# Side-chain edits at a nanobody interface with a Lachnospiraceae regulator

A surface that mixes charged, polar and nonpolar groups asks a binder to cover the nonpolar carbon without stranding hydrogen-bonding groups away from water. This site posed that problem across helical segments and a short loop. The target was an anaerobic benzoate catabolism transcriptional regulator from Lachnospiraceae, possibly a single domain of it.

Target sequence: MNKKREPYDRIAVGERIRHKRIQLGLSQDELAVRINRATKYCSDIERGMCGMSVETMLAIAKSLDMNLDYMMFGEISETEREWQQKDAMTLIHIIEKAPASQRNYAIRLLKLFIAATGNSPT

Starting nanobody (VHH) sequence: QVQLVESGGGLAQAGGSLRLSCAASGRTLSNDVVAWFRQPPGKEREFVAAGAGNGGGTYYADSVKGRFTISRDNAKNTVYLQMNSLKPEDTAVYYCAAVSGLYTLRPSTFDYWGQGTQVTVSS

Co-folded model of the target and the binder:
Amino acid sequence: MNKKREPYDRIAVGERIRHKRIQLGLSQDELAVRINRATKYCSDIERGMCGMSVETMLAIAKSLDMNLDYMMFGEISETEREWQQKDAMTLIHIIEKAPASQRNYAIRLLKLFIAATGNSPT
Amino acid sequence: QVQLVESGGGLAQAGGSLRLSCAASGRTLSNDVVAWFRQPPGKEREFVAAGAGNGGGTYYADSVKGRFTISRDNAKNTVYLQMNSLKPEDTAVYYCAAVSGLYTLRPSTFDYWGQGTQVTVSS
């Protein structure tokens, strides 16, 4: 049952491809021409409706200037991880400077914010 | 040795039509992305239209969408650009270009180019 998963998450991959394509201002028609494929095939990939050959994965990654690890697995760069660490240090400093009576509220507010953003309906 | 040869250019009236041909030798175009570019007088070369191989997608510049159509005849190893509703601003030298594995639609990414054919549209 739990061994039913594909080697990668087609829906998540498709969403990252779609998002990057839109960021670059490209239509699906333009992407399809760039990778020498049919527009319907690109649409199906973006919706997670079909898999891709290795050649297609590489063409998409190169055409959209996407890191392959990000495209396939959602892995972020070390630079982005460093920014997250700086944010954490900022929060620690804020909490350390708060009166002890307010620290519990600050932690609860942060937990509520994280839960709300992590459980967003979309 | 790969050659792309454009033909079908010439003088047209505004509102008229022309069909450009790009015939290839030394390479089969059926699996290639083939694109048309144009260079208006005094301007840089600009993208017009492209078609993916094997019945794949097509893509058009906004300025020509709905007026121009790219098509192929693989038996003749030829790609066409049907240009309808011509305007004076369509006046340019038109170039055919081909590549396998295209990743952008910039002129620098195409491996093979024709010599170009002049299209002049009078008002």
């Amino acid at each position: 049952m739990n061994k039913k998963r594909e080697p990668y998450d087609r829906i998540a991959v498709g969403e990252r491809i779609r998002h990057k394509r839109i960021q670059l201002g490209l239509s699906q028609d333009e992407l399809a021409v760039r990778i020498n494929r049919a527009t319907k095939y690109c649409s199906d990939i973006e919706r997670g409706m079909c898999g891709m050959s290795v050649e297609t994965m590489l063409a998409i990654a190169k055409s959209l200037d996407m890191n392959l690890d990000y495209m396939m697995f959602g892995e972020i760069s070390e630079t982005e991880r460093e920014w997250q660490q700086k944010d954490a240090m900022t929060l620690i400093h804020i909490i350390e400077k708060a009166p002890a009576s307010q620290r519990n509220y600050a932690i609860r507010l942060l937990k509520l914010f994280i839960a709300a953003t992590g459980n967003s309906p979309t | 040795q790969v050659q792309l040869v454009e033909s079908g250019g010439g003088l047209a009236q505004a509102g008229g039509s022309l069909r450009l041909s790009c015939a290839a030798s030394g390479r089969t175009l059926s699996n290639d992305v083939v694109a048309w570019f144009r260079q208006p007088p005094g301007k840089e070369r600009e993208f017009v239209a492209a078609g993916a191989g094997n019945g794949g997608g097509t893509y058009y510049a906004d300025s020509v969408k709905g007026r121009f159509t790219i098509s192929r005849d693989n038996a003749k190893n030829t790609v066409y650009l049907q240009m309808n509703s011509l305007k004076p601003e369509d006046t340019a030298v038109y170039y055919c270009a081909a590549v396998s594995g295209l990743y952008t639609l910039r002129p620098s990414t195409f491996d093979y180019w024709g010599q170009g054919t002049q299209v002049t549209v009078s008002s």

Numbering is sequential along each chain and follows no antibody scheme. All structures were predicted, and every reported effect came from a computed rating of the interface rather than an experiment.

At the start, the binder's CDR1 and CDR2 met at target N36. CDR2 also reached target D29, E30, V33 and R37, while CDR3 touched target E30, A59, K62 and S63. Each round edited the parent, meaning the best design up to that point.

## CDR1, CDR2 and the aromatic contacts

Round 1 made G57→L and T58→I in CDR2. Binder G57 had a backbone-to-backbone hydrogen bond with target R37, and T58 grazed target D29 and V33. Computed binding went down sharply, and no reliable pose emerged. Leucine may have crowded a place where the two backbones ran close together.

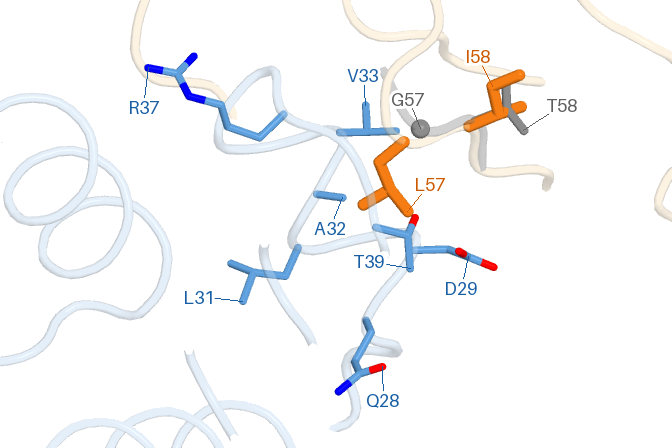
G57→L and T58→I near target D29, A32, V33 and R37, with old side chains gray, new ones orange and target residues blue. Here and below, any dashes link polar atoms that lie close in one sampled model; the text goes by what most predictions agree on, which may be fewer bonds.

In round 2, CDR1 received D32→G and V33→E. Binder D32 lay at the edge of target N36, and binder V33 packed against it. The result was a large drop in computed binding, with no trustworthy complex. Glutamate probably put a charge where a compact nonpolar group had fitted, and glycine may have loosened the loop.

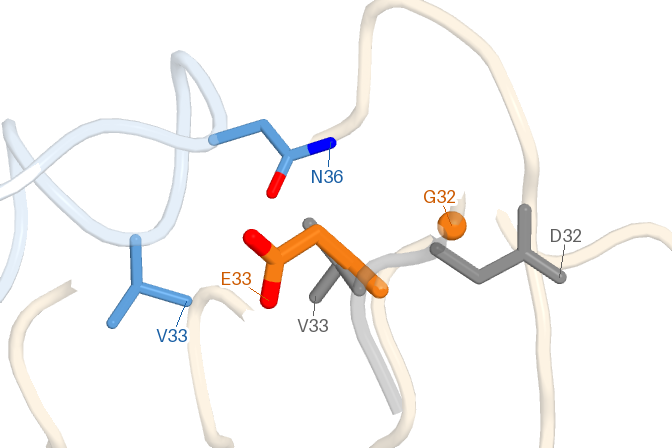
Binder edits V33→E and D32→G beside target V33 and N36.

Round 3 combined Y59→P in CDR2 with Y103→H in CDR3. Binder Y59 covered target D29, E30 and V33 and hydrogen-bonded to E30. Binder Y103 rested on target A59 and K62, with a backbone hydrogen bond to S63. Computed binding fell steeply and the pose became uncertain. Proline could not donate the bond to target E30, and histidine offered less packing surface, so either may have contributed.

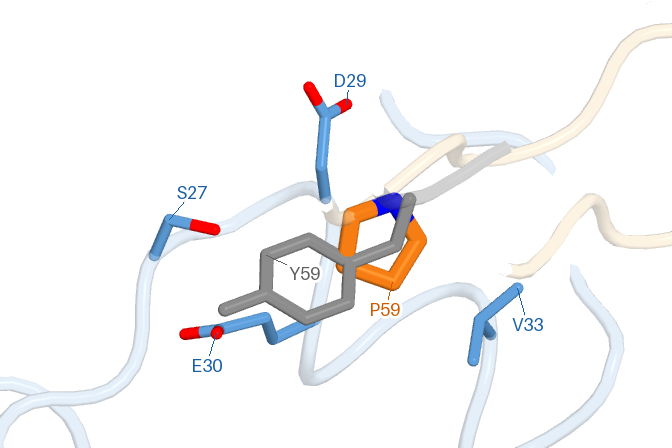
Y59→P with target D29, E30 and V33.

## CDR2 and CDR3 along the target helices

T58→D and L102→Y were tested in round 4. Binder T58 only brushed target D29 and V33, as CDR3 residue L102 did target R34 and I35. Computed binding went far down, leaving no dependable pose. Aspartate near target D29 could have been repelled, or the tyrosine ring may have lacked room.

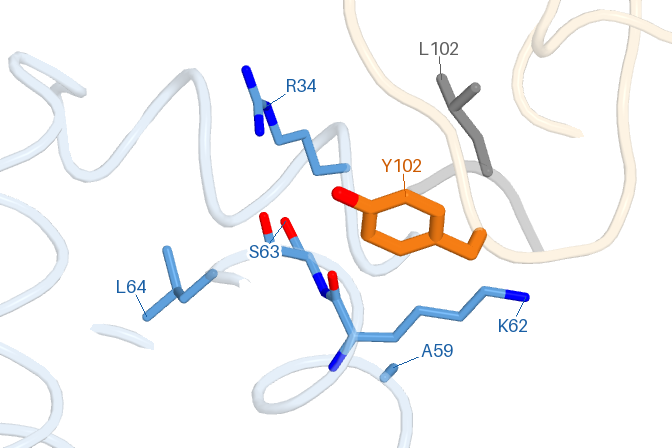
L102→Y with target R34, A59, K62 and S63.

Round 5 paired G57→S with L102→F, replacing the glycine bonded to target R37 and the leucine that skirted target R34 and I35. Computed binding again dropped heavily, without a credible pose. A second loss with a ring at binder position 102 suggested crowding, although serine's hydroxyl may also have suited position 57 poorly.

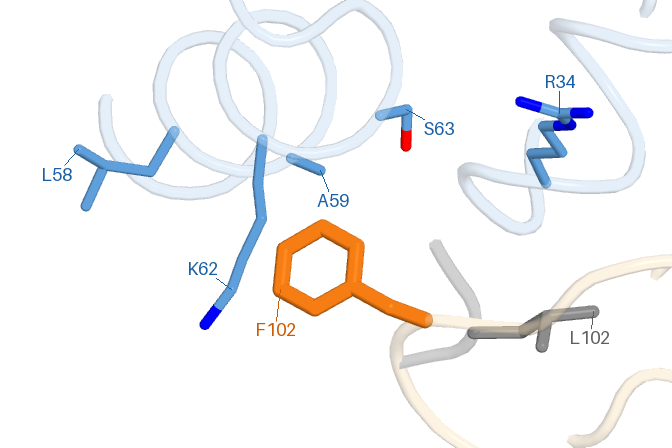
L102→F with target R34, A59, K62 and S63.

Round 6 brought G57→A and Y59→H, at the backbone link to target R37 and the ring covering target D29, E30 and V33. Computed binding went up, and this design became the parent. Binder A57 kept the backbone bond and added packing against target A32 and T39. Binder H59 still hydrogen-bonded to target E30 and packed on E30 and V33, but no longer on D29. A methyl group seemed to fill a small space while histidine preserved the tyrosine's main roles, though their contributions were not separated.

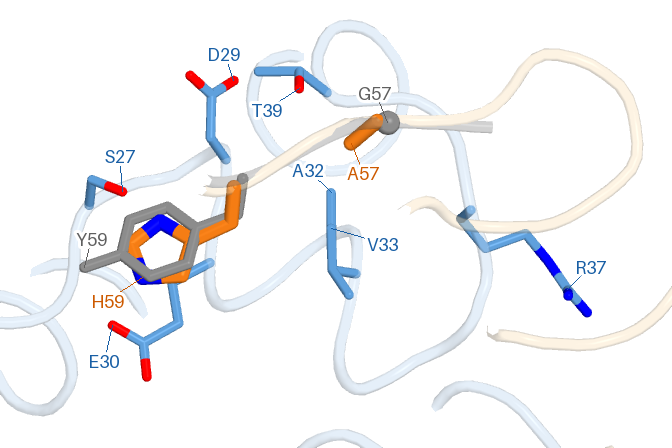
Y59→H and G57→A with target E30, A32, V33, R37 and T39.

The edits in round 7 were T58→I and L102→G. Binder T58 remained marginal to target D29 and V33, while L102 now packed against target R34. With computed binding rising, both edits were carried forward. Binder I58 stayed peripheral, G102 lightly touched target R34 and I35, and A57 gained packing on target V33. Removing the leucine may have let CDR3 settle more comfortably. The presence of I58 here also pointed to L57 as the likelier problem in round 1.

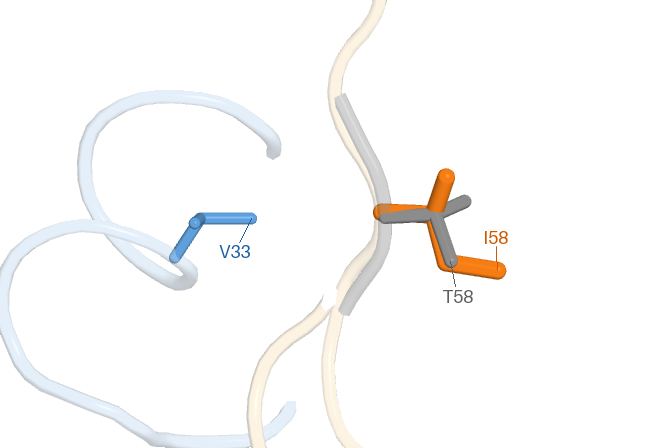
T58→I beside target V33.

## Around the target's N36 loop

Round 8 introduced G53→H in CDR2 and Y103→T. The backbone of binder G53 hydrogen-bonded to target N36, and Y103 lay across target A59, K62 and S63 while bonding to S63. A large fall in computed binding followed, and the complex could not be placed reliably. Histidine may have obstructed the approach to target N36, while threonine probably covered too little of the helix.

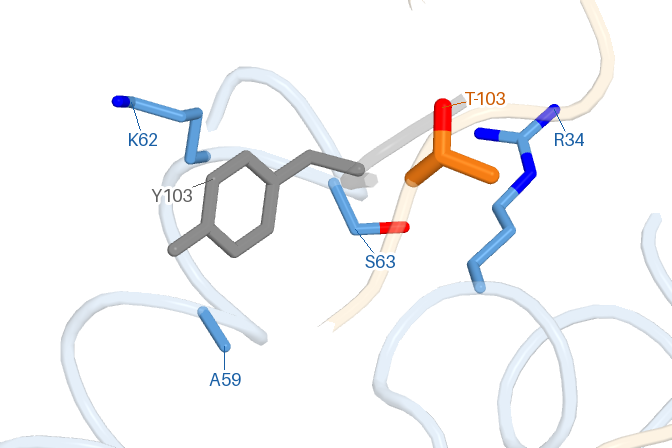
Y103→T with target R34, A59, K62 and S63.

Round 9 changed CDR1 through N31→D and D32→L. Binder N31 had a backbone hydrogen bond to target N36, which D32 only grazed. Computed binding went down. The pose shifted, and both new residues made only slight contact with target N36. Binder A57 lost its bond to target R37, Y103 traded packing on target K62 and S63 for target V33 and R34, and G102 gained a backbone bond to target K62. These CDR1 positions apparently helped orient the whole binder.

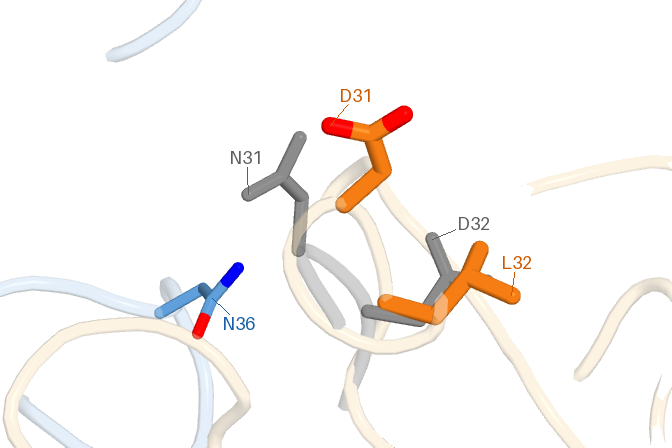
N31→D and D32→L beside target N36.

In round 10, the edits were V33→F and G56→D. Binder V33 packed against target N36, and G56 in CDR2 passed close to target R37 and A38. Computed binding declined sharply, with no convincing pose. Phenylalanine may have been too large for the valine's place, or the CDR2 turn may have needed glycine's flexibility.

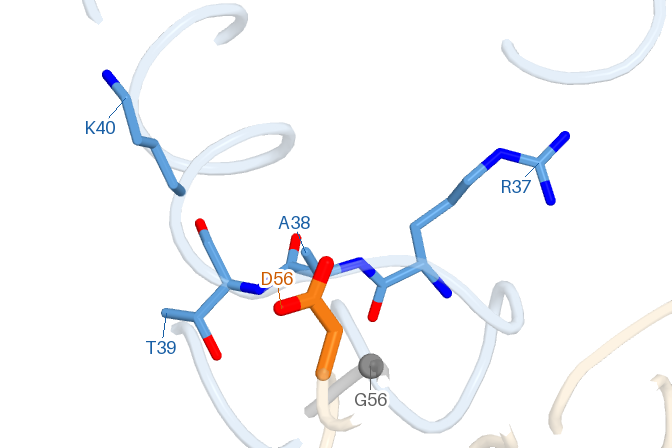
G56→D with target R37, A38, T39 and K40.

## The flanks of CDR2 and CDR3

Round 11 joined G56→R to L105→I. Binder G56 bordered target R37 and A38, and L105 in CDR3 packed against target E30 and R34. Computed binding went down by a wide margin, and the pose was unresolved. Both charges had now accompanied losses at position 56, consistent with a need for glycine. Isoleucine's branch near the backbone could also have disturbed the packing.

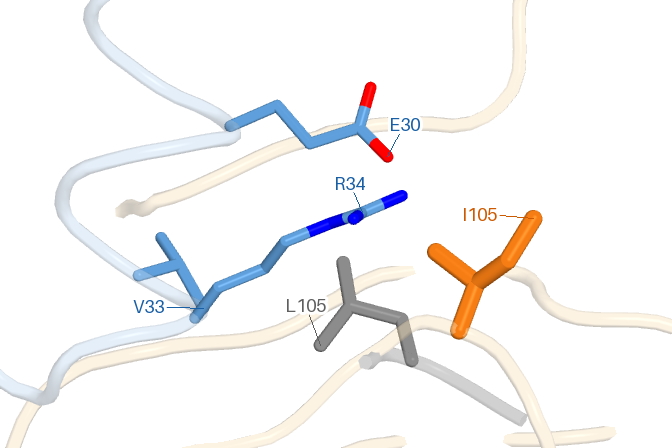
L105→I with target E30, V33 and R34.

Round 12 tried A57→D alongside L105→I. Binder A57 sat against target A32 and V33 and bonded to the R37 backbone, while L105 lay on target E30 and R34. The pair sent computed binding far down and yielded no reliable structure. Burying a carboxylate against nonpolar residues was probably costly, but the repeated L105→I could also have explained the loss.

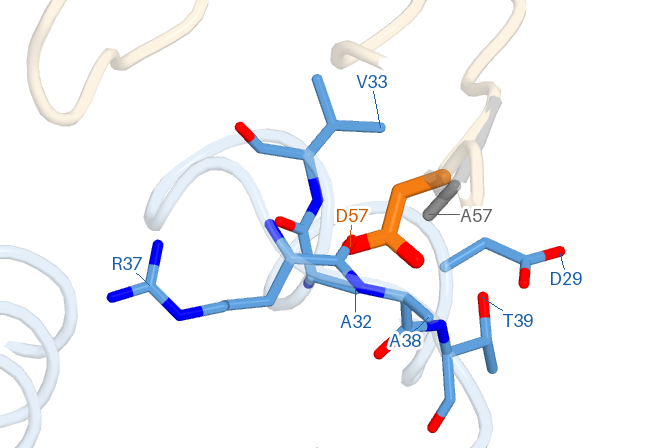
A57→D with target D29, A32, V33 and R37.

A57→I and Y103→S made up round 13, replacing the methyl against target A32 and V33 and the ring over target A59, K62 and S63. Computed binding dropped steeply, and no pose was trustworthy. The result fitted a tight size limit at binder position 57 and a need for a broad side chain at 103, without isolating either.

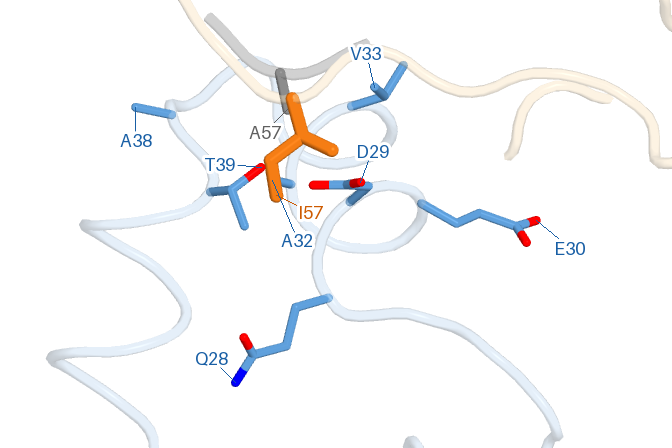
A57→I with target D29, A32, V33 and T39.

## The region facing target I35 and N36

Round 14 made G51→V in CDR2 and G101→I in CDR3, where neither glycine had a stable target contact. Computed binding went up, and the variant replaced the parent. Binder I101 packed against target I35, while V51 still had no persistent contact. Binder N54 gained packing and hydrogen bonds with target N36. In exchange, A57 lost target V33 and the R37 bond, and Y103 stopped packing on target S63. The new nonpolar contact plausibly helped, though valine may also have reshaped CDR2.

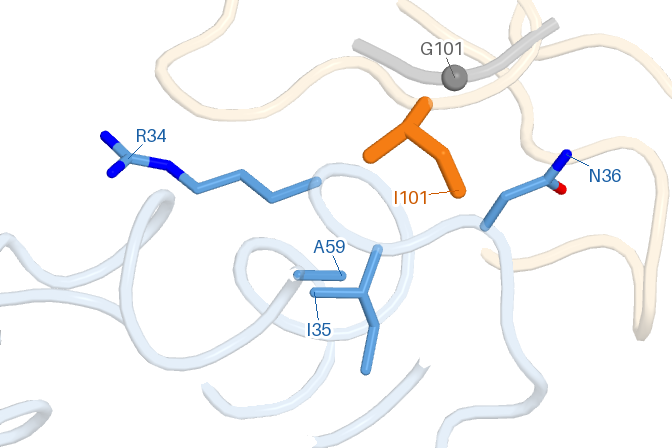
G101→I with target R34, I35, N36 and A59.

Round 15 combined D32→G with S100→T in CDR3. Binder D32 brushed target N36, and the S100 backbone hydrogen-bonded to it. Computed binding went down. Binder T100 kept that bond and G32 remained marginal, so the contacts did not explain the decline.

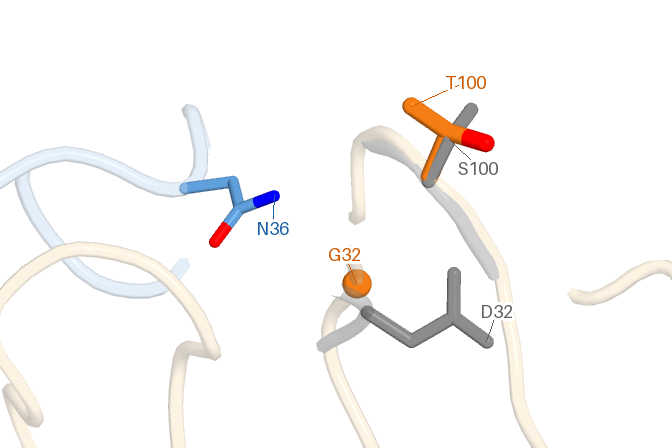
S100→T and D32→G beside target N36.

Round 16 placed A52→R and N54→S in CDR2. Binder A52 packed against target N36, while N54 packed and hydrogen-bonded there and also bonded to the target A38 backbone. Computed binding fell heavily, with no dependable pose. Arginine probably overfilled the alanine's space, and serine may have been too short to replace the asparagine.

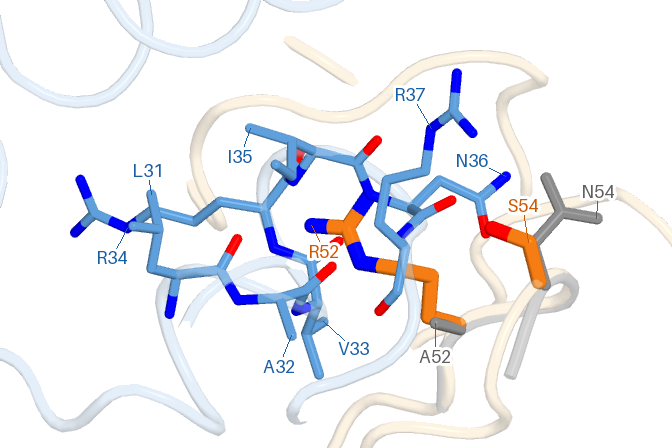
A52→R and N54→S with target V33, I35, N36 and R37.

## The interface as a whole

The best design was that of round 14, carrying G51→V, G57→A, T58→I, Y59→H, G101→I and L102→G. Its computed binding was far above the start, and its interface was confidently predicted.

Final sequence: QVQLVESGGGLAQAGGSLRLSCAASGRTLSNDVVAWFRQPPGKEREFVAAVAGNGGAIHYADSVKGRFTISRDNAKNTVYLQMNSLKPEDTAVYYCAAVSIGYTLRPSTFDYWGQGTQVTVSS

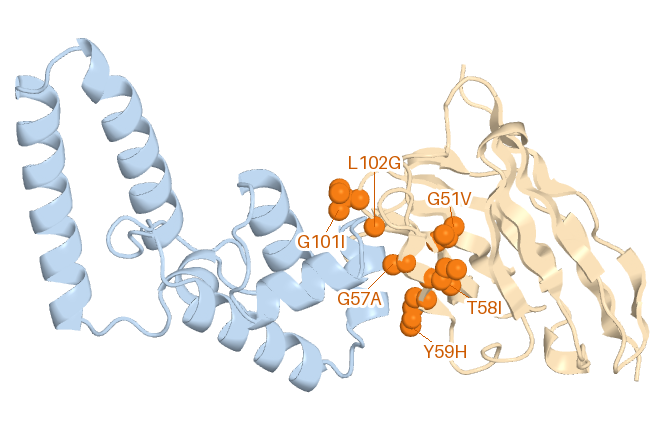
The final complex, with the target pale blue, the binder pale orange and side chains that differ from the start as orange spheres.

Because edits came in pairs, individual preferences remained inferences. The predictions favored enclosing target N36 with backbone hydrogen bonds from binder N31, G53, N54 and S100, an amide side chain at 54, and compact packing from binder V33 and A52.

Along the helices, they favored alanine at binder position 57 against target A32, a hydrogen-bonding ring at 59 for target E30 and V33, and a nonpolar side chain at 101 against target I35. Glycine suited position 102, where its backbone and that of Y103 bonded to the target R34 backbone. Tyrosine at 103 covered target A59 and K62, and leucine at 105 covered target V33 and R34.

The predictions argued against bulk or charge at binder positions 33, 52, 53 and 56, anything beyond alanine at 57, aspartate at 58 and proline at 59. They also disfavored rings at 102, smaller residues at 103, isoleucine at 105 and the tested replacements of N31 and D32.